Designing a minibinder against NADH-dependent phenylglyoxylate dehydrogenase subunit beta

The target is NADH-dependent phenylglyoxylate dehydrogenase subunit beta from Synergistota.

Target sequence: MKFLKPLLDKCVMCGACMSACSKLWAKQDNPDMSRISVKNVTGLPDIRVCDQCGGCIAVCPTMALHRDKNGVVQIDREKCTSCLICVEFCPYASMFFHSDIPSPFKCVACGVCVKACPEGALSIVEQKTEG

Starting binder sequence: GPFEFFLRFRRLLRSLTREEKKEFKEFIKEEQDEFQKLFEELLKKAKKKKNKDDHEAASLDFIRYFFHHFFRRMMRFLLRLRRLR

Folding the sequences together gives this model.
Amino acid sequence: MKFLKPLLDKCVMCGACMSACSKLWAKQDNPDMSRISVKNVTGLPDIRVCDQCGGCIAVCPTMALHRDKNGVVQIDREKCTSCLICVEFCPYASMFFHSDIPSPFKCVACGVCVKACPEGALSIVEQKTEG
Amino acid sequence: GPFEFFLRFRRLLRSLTREEKKEFKEFIKEEQDEFQKLFEELLKKAKKKKNKDDHEAASLDFIRYFFHHFFRRMMRFLLRLRRLR
């Protein structure tokens, strides 16, 4: 299973991860369109990013959410109705929505943010799946 | 209108307790096959209308189906959860 792991101790809230992520996936540098959210909460980083737990799969009425070969939860945009149930039901608030993007979106463990982070606060973890 | 129903739908979802969310998950699980069939019917209608004007008509048909079959059933269940709590 493949997922992004944040190290809160190392995050300095610079926003480089959100800039790289939104540039890649939304084609504009906008933190509100990033698949990782980093906010300053009373001087401490609050990082929201999908860990691929799969809880959203169970609440999708059209079964648009599924795991790929790496265990990453993917959204089939042809099946997605944009009902936003998965956004409201995510226990980690890591399924996002923006009015200019036609479906919800989340981290898919692509690693662009890892390369962009100057502090090494992000890493891609790959674990063997057990049967 | 359709926008007001969607806002109310989201507001109700946001206000659910953990127990109410569990019950809503079971409702979704029981209804997934029917919702999937409805969505596939809408996609089939959209694909049959392959011209520029057909694209506009397919959008109106999707909105109409969405309100009568998807949101109405979801909203009805959510309102029942509030009464049966």

All structures and binding outcomes here are computed predictions, and none comes from an experiment.

Do K25→M and Q32→L make the starting design, the first reference, a better or a worse binder? A worse one, by prediction. In the binder's second helix, K25 lies against target V59 and F89, while Q32 hydrogen-bonds to the backbone of target C60 and touches P61 and M63. Leucine cannot make that bond, a possible cause, but the mutant cannot be placed reliably on the target. Neither mutation is kept.

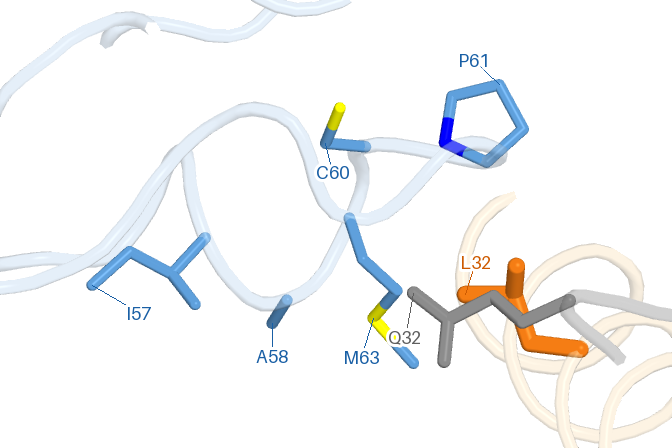
Binder Q32→L near target C60, P61 and M63, with the old side chain gray, the new one orange and target residues blue. Throughout, dashed lines are the polar contacts of just the one model drawn; the text counts only contacts that most of the models share.

If F9→M and R10→N go into the binder's first helix, is the complex more or less stable? It is predicted to be less stable, so the reference stands. Binder F9 rests on target I85, and R10 touches target L84 and forms a salt bridge with E88. The mutant's position is uncertain, but asparagine lacks the charge for that bridge, and methionine may cover I85 less well than a ring.

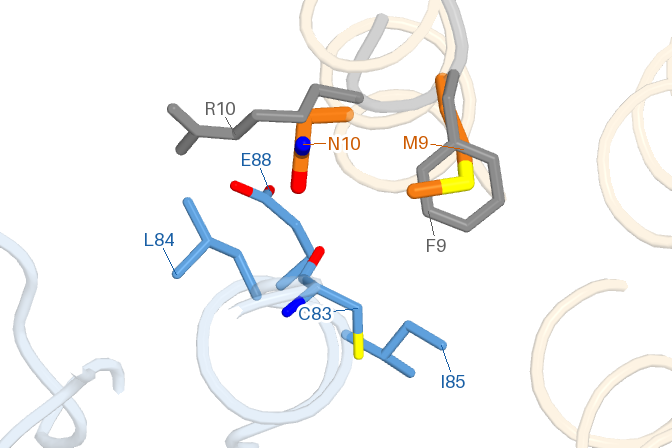
Binder R10→N and F9→M beside target C83, L84, I85 and E88.

Which way do F35→M and S59→Q shift affinity? Predicted affinity rises sharply, and this mutant becomes the reference. In the second helix, F35 sits against target P61, whereas methionine only grazes P61 and T62. In the third, S59 has no lasting contact, but glutamine reaches target E78 and hydrogen-bonds to its backbone. Binder Q36 also gains a hydrogen bond to target K79, and binder F62 settles against T62 and K79. A fuller grip on these target loops may explain the gain, though neither mutation can be credited alone.

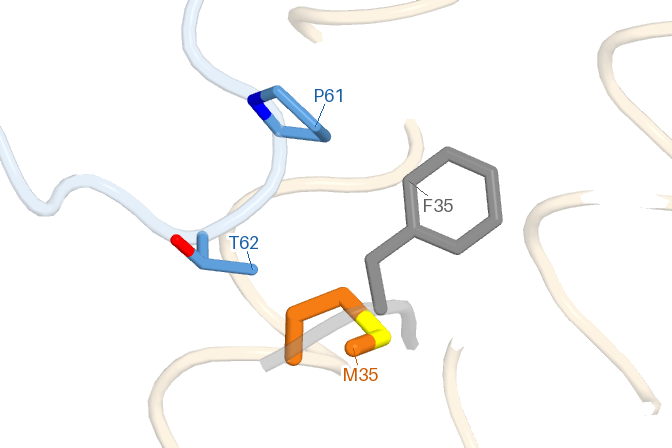
Binder F35→M beside target P61 and T62.

Briefly, what do K21→V and Q32→V do to binding? They greatly impair predicted binding and are dropped. In the reference's second helix, K21 leans on target F89 and Q32 bonds to the backbone of target C60. No dependable arrangement emerges for the mutant. Valine is short, has no side-chain hydrogen bonding and suits helices poorly, any of which could contribute.

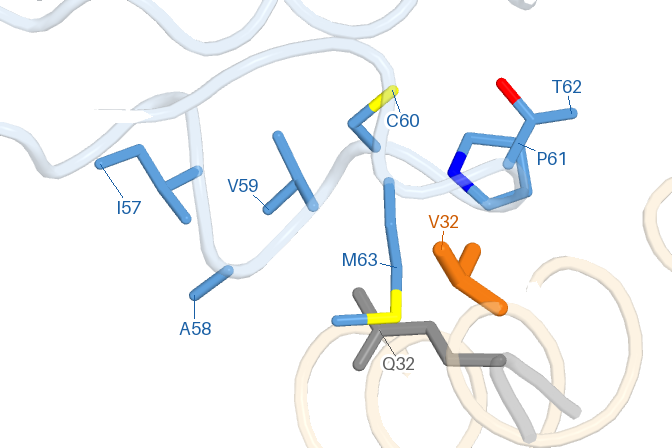
Binder Q32→V, laid onto the reference's pose, near target C60, P61 and M63.

Is the binder better or worse with Q32→S and M35→L? Much worse, as modelled, so both are discarded. Serine loses the bond to target C60 and only brushes P61 and M63, although leucine meets P61 more fully than methionine does. Binder Q36 trades its bond to target K79 for contact with M63, and target T81 gains binder F62 but loses F67. Serine is probably too short to replace glutamine.

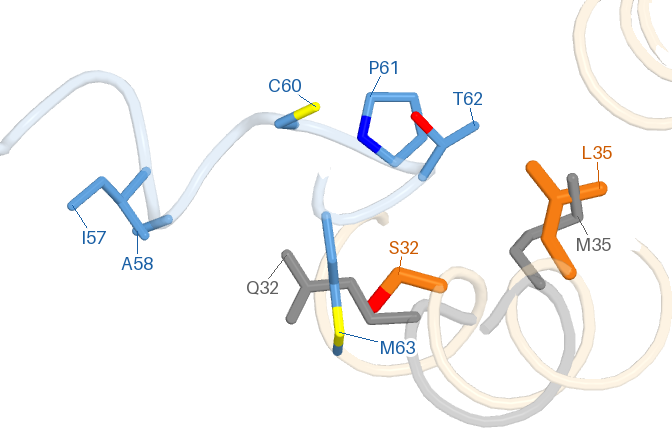
Binder Q32→S and M35→L with target C60, P61, T62 and M63.

Would F6→M and Q32→S leave the complex more or less stable? Far less stable, the prediction says, and the reference holds. Binder F6, in the first helix, covers target C83 and L84, and Q32 bonds to the target's C60 backbone. The new contacts are uncertain. Serine at 32 recurs with a different partner, which casts suspicion on it without clearing M6.

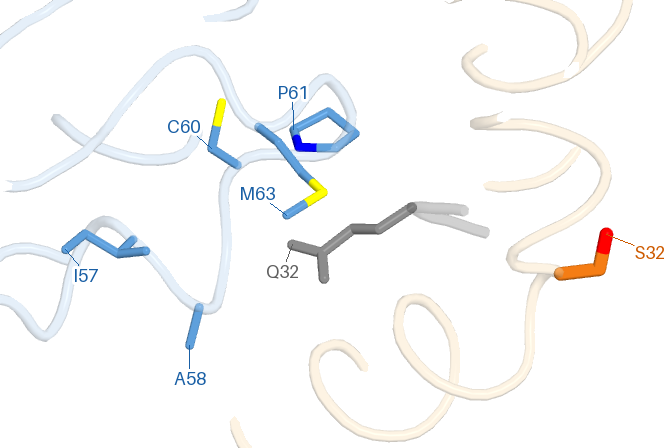
Binder Q32→S, overlaid on the reference's pose, near target C60, P61 and M63.

In which direction do Q36→F and F62→W move affinity? Computed affinity drops, and neither is retained. Tryptophan keeps binder F62's contacts with target T62 and K79, adding T81 and a hydrogen bond to the K79 backbone. Phenylalanine at 36 touches target M63 but gives up glutamine's bond to K79, and binder F70 parts from target P61. The losses seem to outweigh the additions, so a new hydrogen bond is no guarantee of progress.

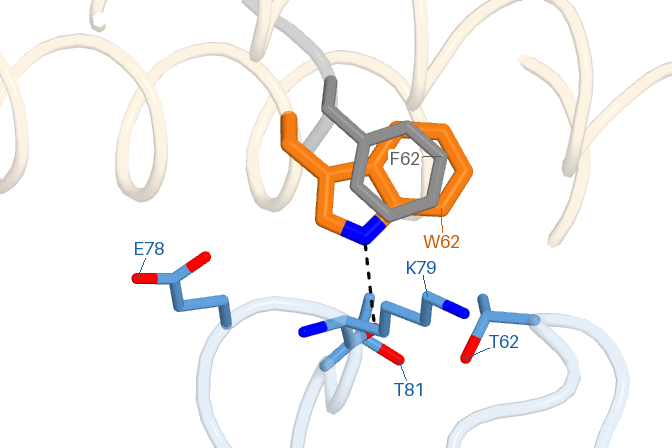
Binder F62→W among target T62, E78, K79 and T81.

In short, how do L13→K and I28→V affect binding? They are expected to weaken it severely and are set aside. Binder L13, in the first helix, nestles against target I85, E88 and F89, while I28, in the second, meets target V59 and P61. The mutant has no trustworthy placement. A charge beside I85 and F89, with a smaller side chain at 28, plausibly spoils this largely hydrophobic packing.

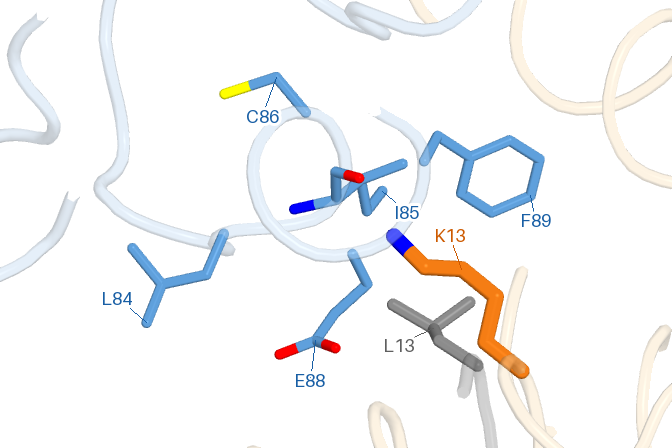
Binder L13→K, laid onto the reference's pose, by target I85, E88 and F89.

Do L13→H and K21→Y give a better or a worse binder? A far worse one in the prediction, leaving the reference unchanged. Both original residues touch target F89, and L13 also meets I85 and E88. Where the mutant sits is unclear. Two new rings might crowd F89, and histidine is a polar substitute for leucine.

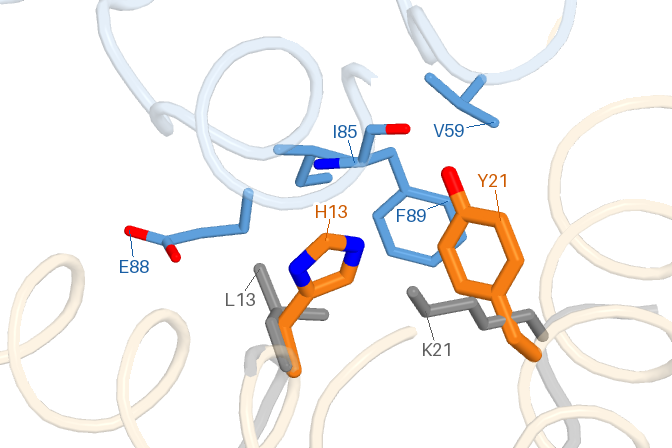
Binder L13→H and K21→Y, overlaid on the reference's pose, with target V59, I85, E88 and F89.

With Q32→L and F39→W, does the complex gain or lose stability? It loses a great deal of predicted stability, and neither mutation stays. Binder F39, in the second helix, lies along target E78 and K79, where tryptophan may be too bulky. Leucine is close to Q32 in size but cannot bond to target C60. Both explanations are tentative, since the mutant's placement is unresolved.

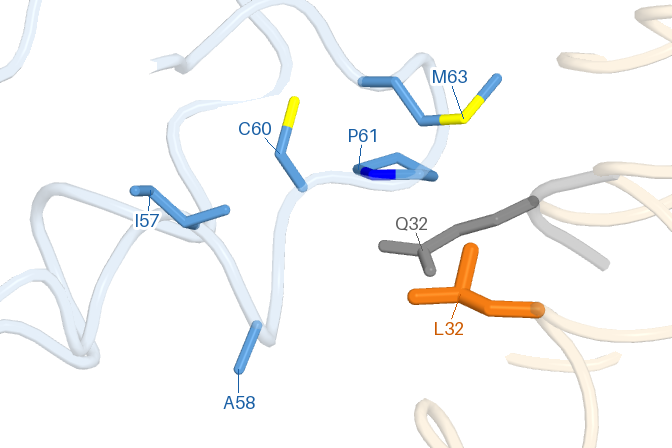
Binder Q32→L near target A58, C60, P61 and M63.

Does affinity go up or down with F6→L and L13→Y? Steeply down, as computed, so the reference remains. In the binder's first helix, F6 covers target C83 and L84, and L13 fits against target I85, E88 and F89. The mutant yields no reliable contacts, but shrinking one side chain and enlarging the other could upset the fit of that helix.

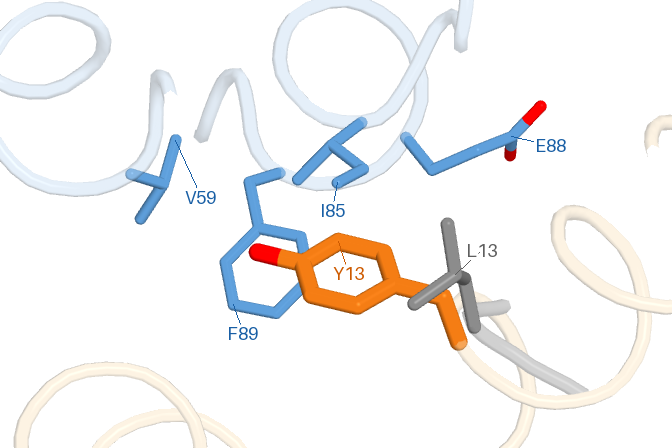
Binder L13→Y, laid onto the reference's pose, beside target I85, E88 and F89.

What is the effect of K21→I and F66→Q on binding? Modelled binding suffers badly, and the pair is dropped. Binder K21 touches target F89, while F66, in the third helix, spans target P61, T62, T81 and C83. The mutant cannot be positioned with confidence. Polar glutamine is probably a poor replacement for a ring that bridges two target loops, though isoleucine may share the blame.

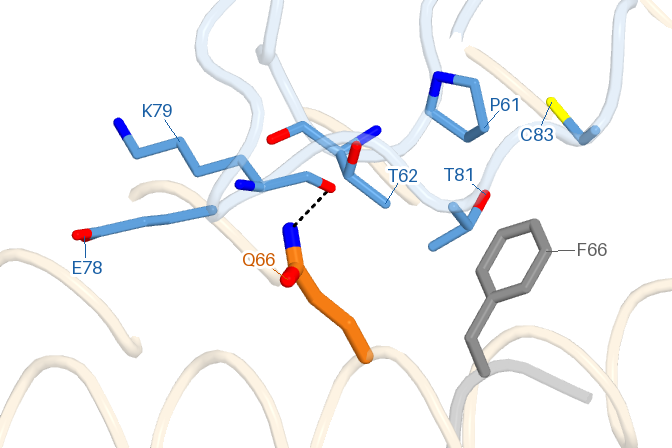
Binder F66→Q among target P61, T62, T81 and C83.

Do F9→Y and F66→M turn the reference into a better or a worse binder? A much worse one by prediction, so neither is adopted. Residue 9 leaves target I85 to touch C83 and hydrogen-bond to its backbone. Methionine at 66 keeps target T62 and T81 but loses P61 and C83. Binder F6 and F62 part from target C83 and K79 respectively, while binder Q36 gains target M63. The new contacts apparently cannot repay the lost packing.

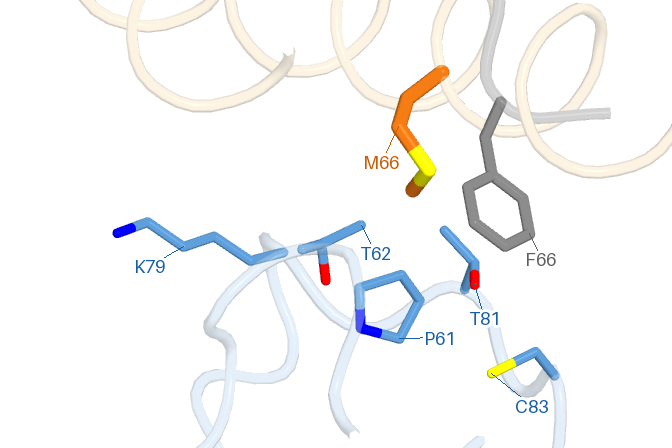
Binder F66→M with target P61, T62, T81 and C83.

If the binder takes R10→Q and R14→K, is the complex more or less stable? Its computed stability is far lower, and the reference stands. Both first-helix arginines form salt bridges with target E88. Glutamine still touches target L84 and adds a bond to the C83 backbone, while lysine touches E88 without bridging to it. Binder F67 also leaves target T81. Losing both bridges is the likely cost.

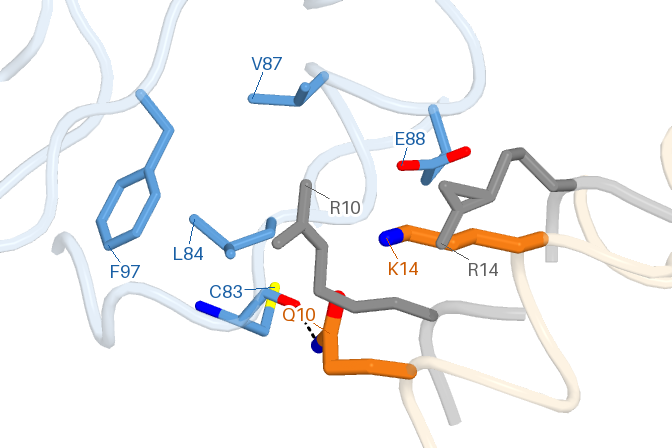
Binder R10→Q and R14→K near target C83, L84 and E88.

Where do K21→W and F67→T send affinity? Predicted affinity falls a long way, and both are discarded. Binder K21 rests against target F89, and F67, in the third helix, against target T81. The mutant's contacts are too uncertain to explain the result, though tryptophan may be too large and threonine too small to preserve that fit.

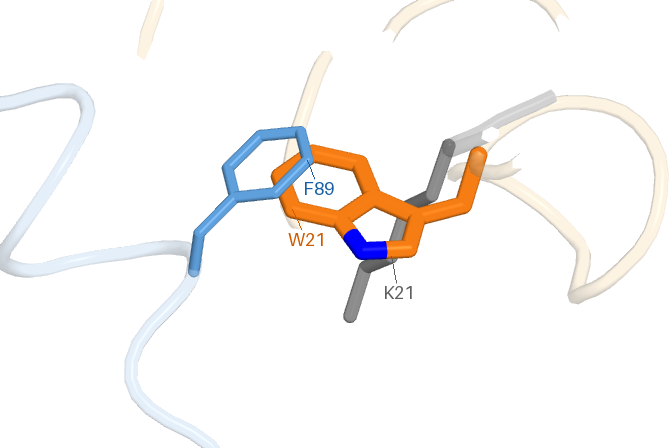
Binder K21→W, overlaid on the reference's pose, beside target F89.

Briefly, what becomes of binding with L13→F and R14→K? It is predicted to weaken greatly, so the reference holds. Binder L13 fits against target I85, E88 and F89, and R14 bridges to E88. The mutant finds no convincing position. These mutations preserve hydrophobicity and positive charge respectively, suggesting that shape matters at one or both sites.

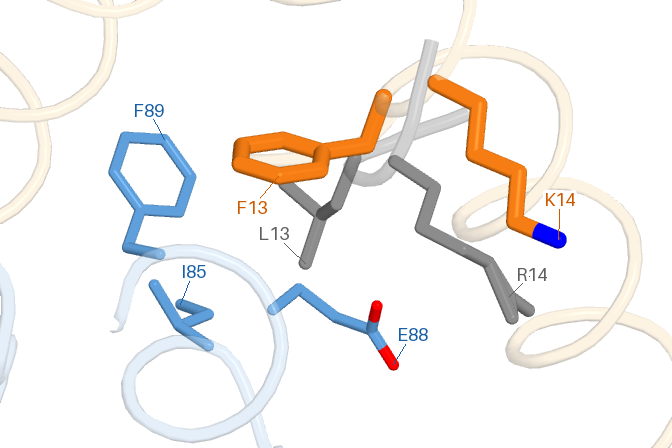
Binder L13→F and R14→K, laid onto the reference's pose, with target I85, E88 and F89.

Is a binder carrying L43→H and H68→E better or worse? Better, as predicted, and it becomes the reference. Binder L43, in the second helix, only skims target E78, and histidine there has no consistent contact. Position 68, in the third helix, has none before or after. The contacts do not explain this gain.

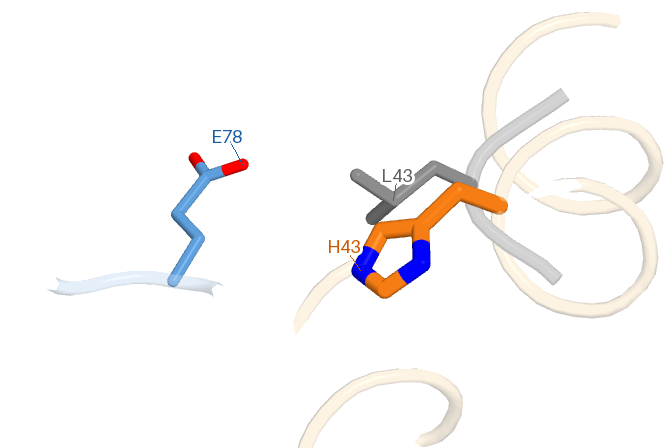
Binder L43→H near target E78.

Would R14→K and F62→I make the complex more or less stable? Much less stable in the model, and neither is kept. Lysine touches target E88 but loses arginine's salt bridge, and isoleucine holds none of F62's contacts with target T62, K79 and T81. Binder K21 and Q32 gain bonds to the backbones of target E88 and A58 respectively, but binder L13 leaves target F89, and binder I28 and Q32 leave target P61. Lost packing and the lost bridge probably dominate.

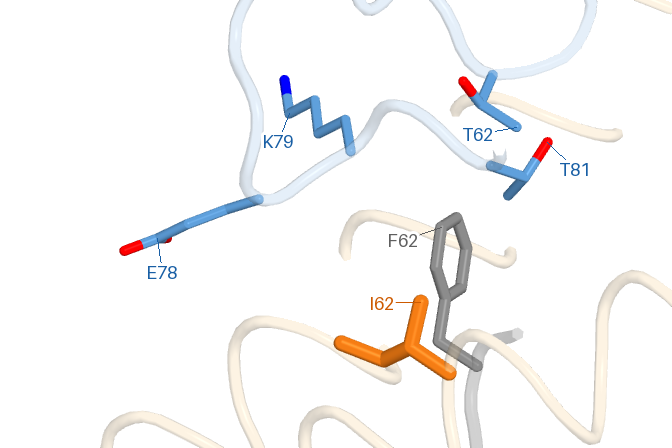
Binder F62→I among target T62, E78, K79 and T81.

The best design carries F35→M, L43→H, S59→Q and H68→E. It is predicted to be far better than the start, with a confidently modelled interface.

Final binder sequence: GPFEFFLRFRRLLRSLTREEKKEFKEFIKEEQDEMQKLFEELHKKAKKKKNKDDHEAAQLDFIRYFFEHFFRRMMRFLLRLRRLR

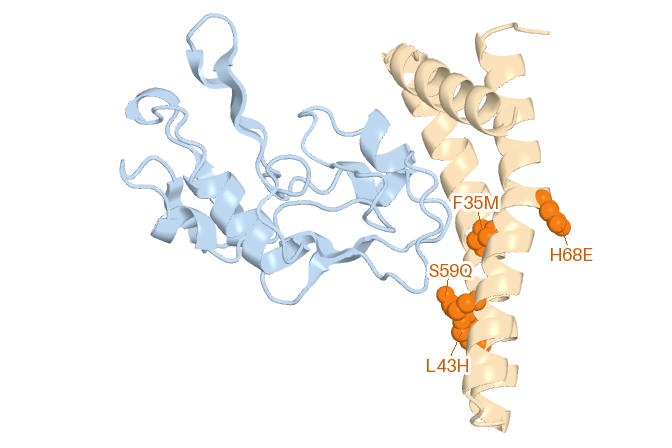
The whole final complex, with the target pale blue, the binder pale orange and side chains that differ from the start as orange spheres.

The predictions favor hydrophobic cover for the target's C83 to F89 stretch, supplied by binder F6, F9, L13, L16 and F24 and the long side chain of K21, with arginines at 10 and 14 pairing with target E88. Around target V59 to M63, they favor binder I28 and a glutamine at 32 that reaches the C60 backbone. Binder phenylalanines 39, 62, 66, 67 and 70 cover the target's loops, while binder Q36 hydrogen-bonds to target K79, and binder H55 and Q59 to target E78. Within the binder, M35 with Q59, and H43 with E68, are favored as pairs.

The predictions disfavor mutants that replace binder Q32 with a short or nonpolar residue, put a charge or ring at 13, exchange K21 for a hydrophobic residue, give up R10 or R14, or remove the rings at 6, 62, 66 or 67. Because every mutation comes with a partner, each of these single-position preferences remains an inference.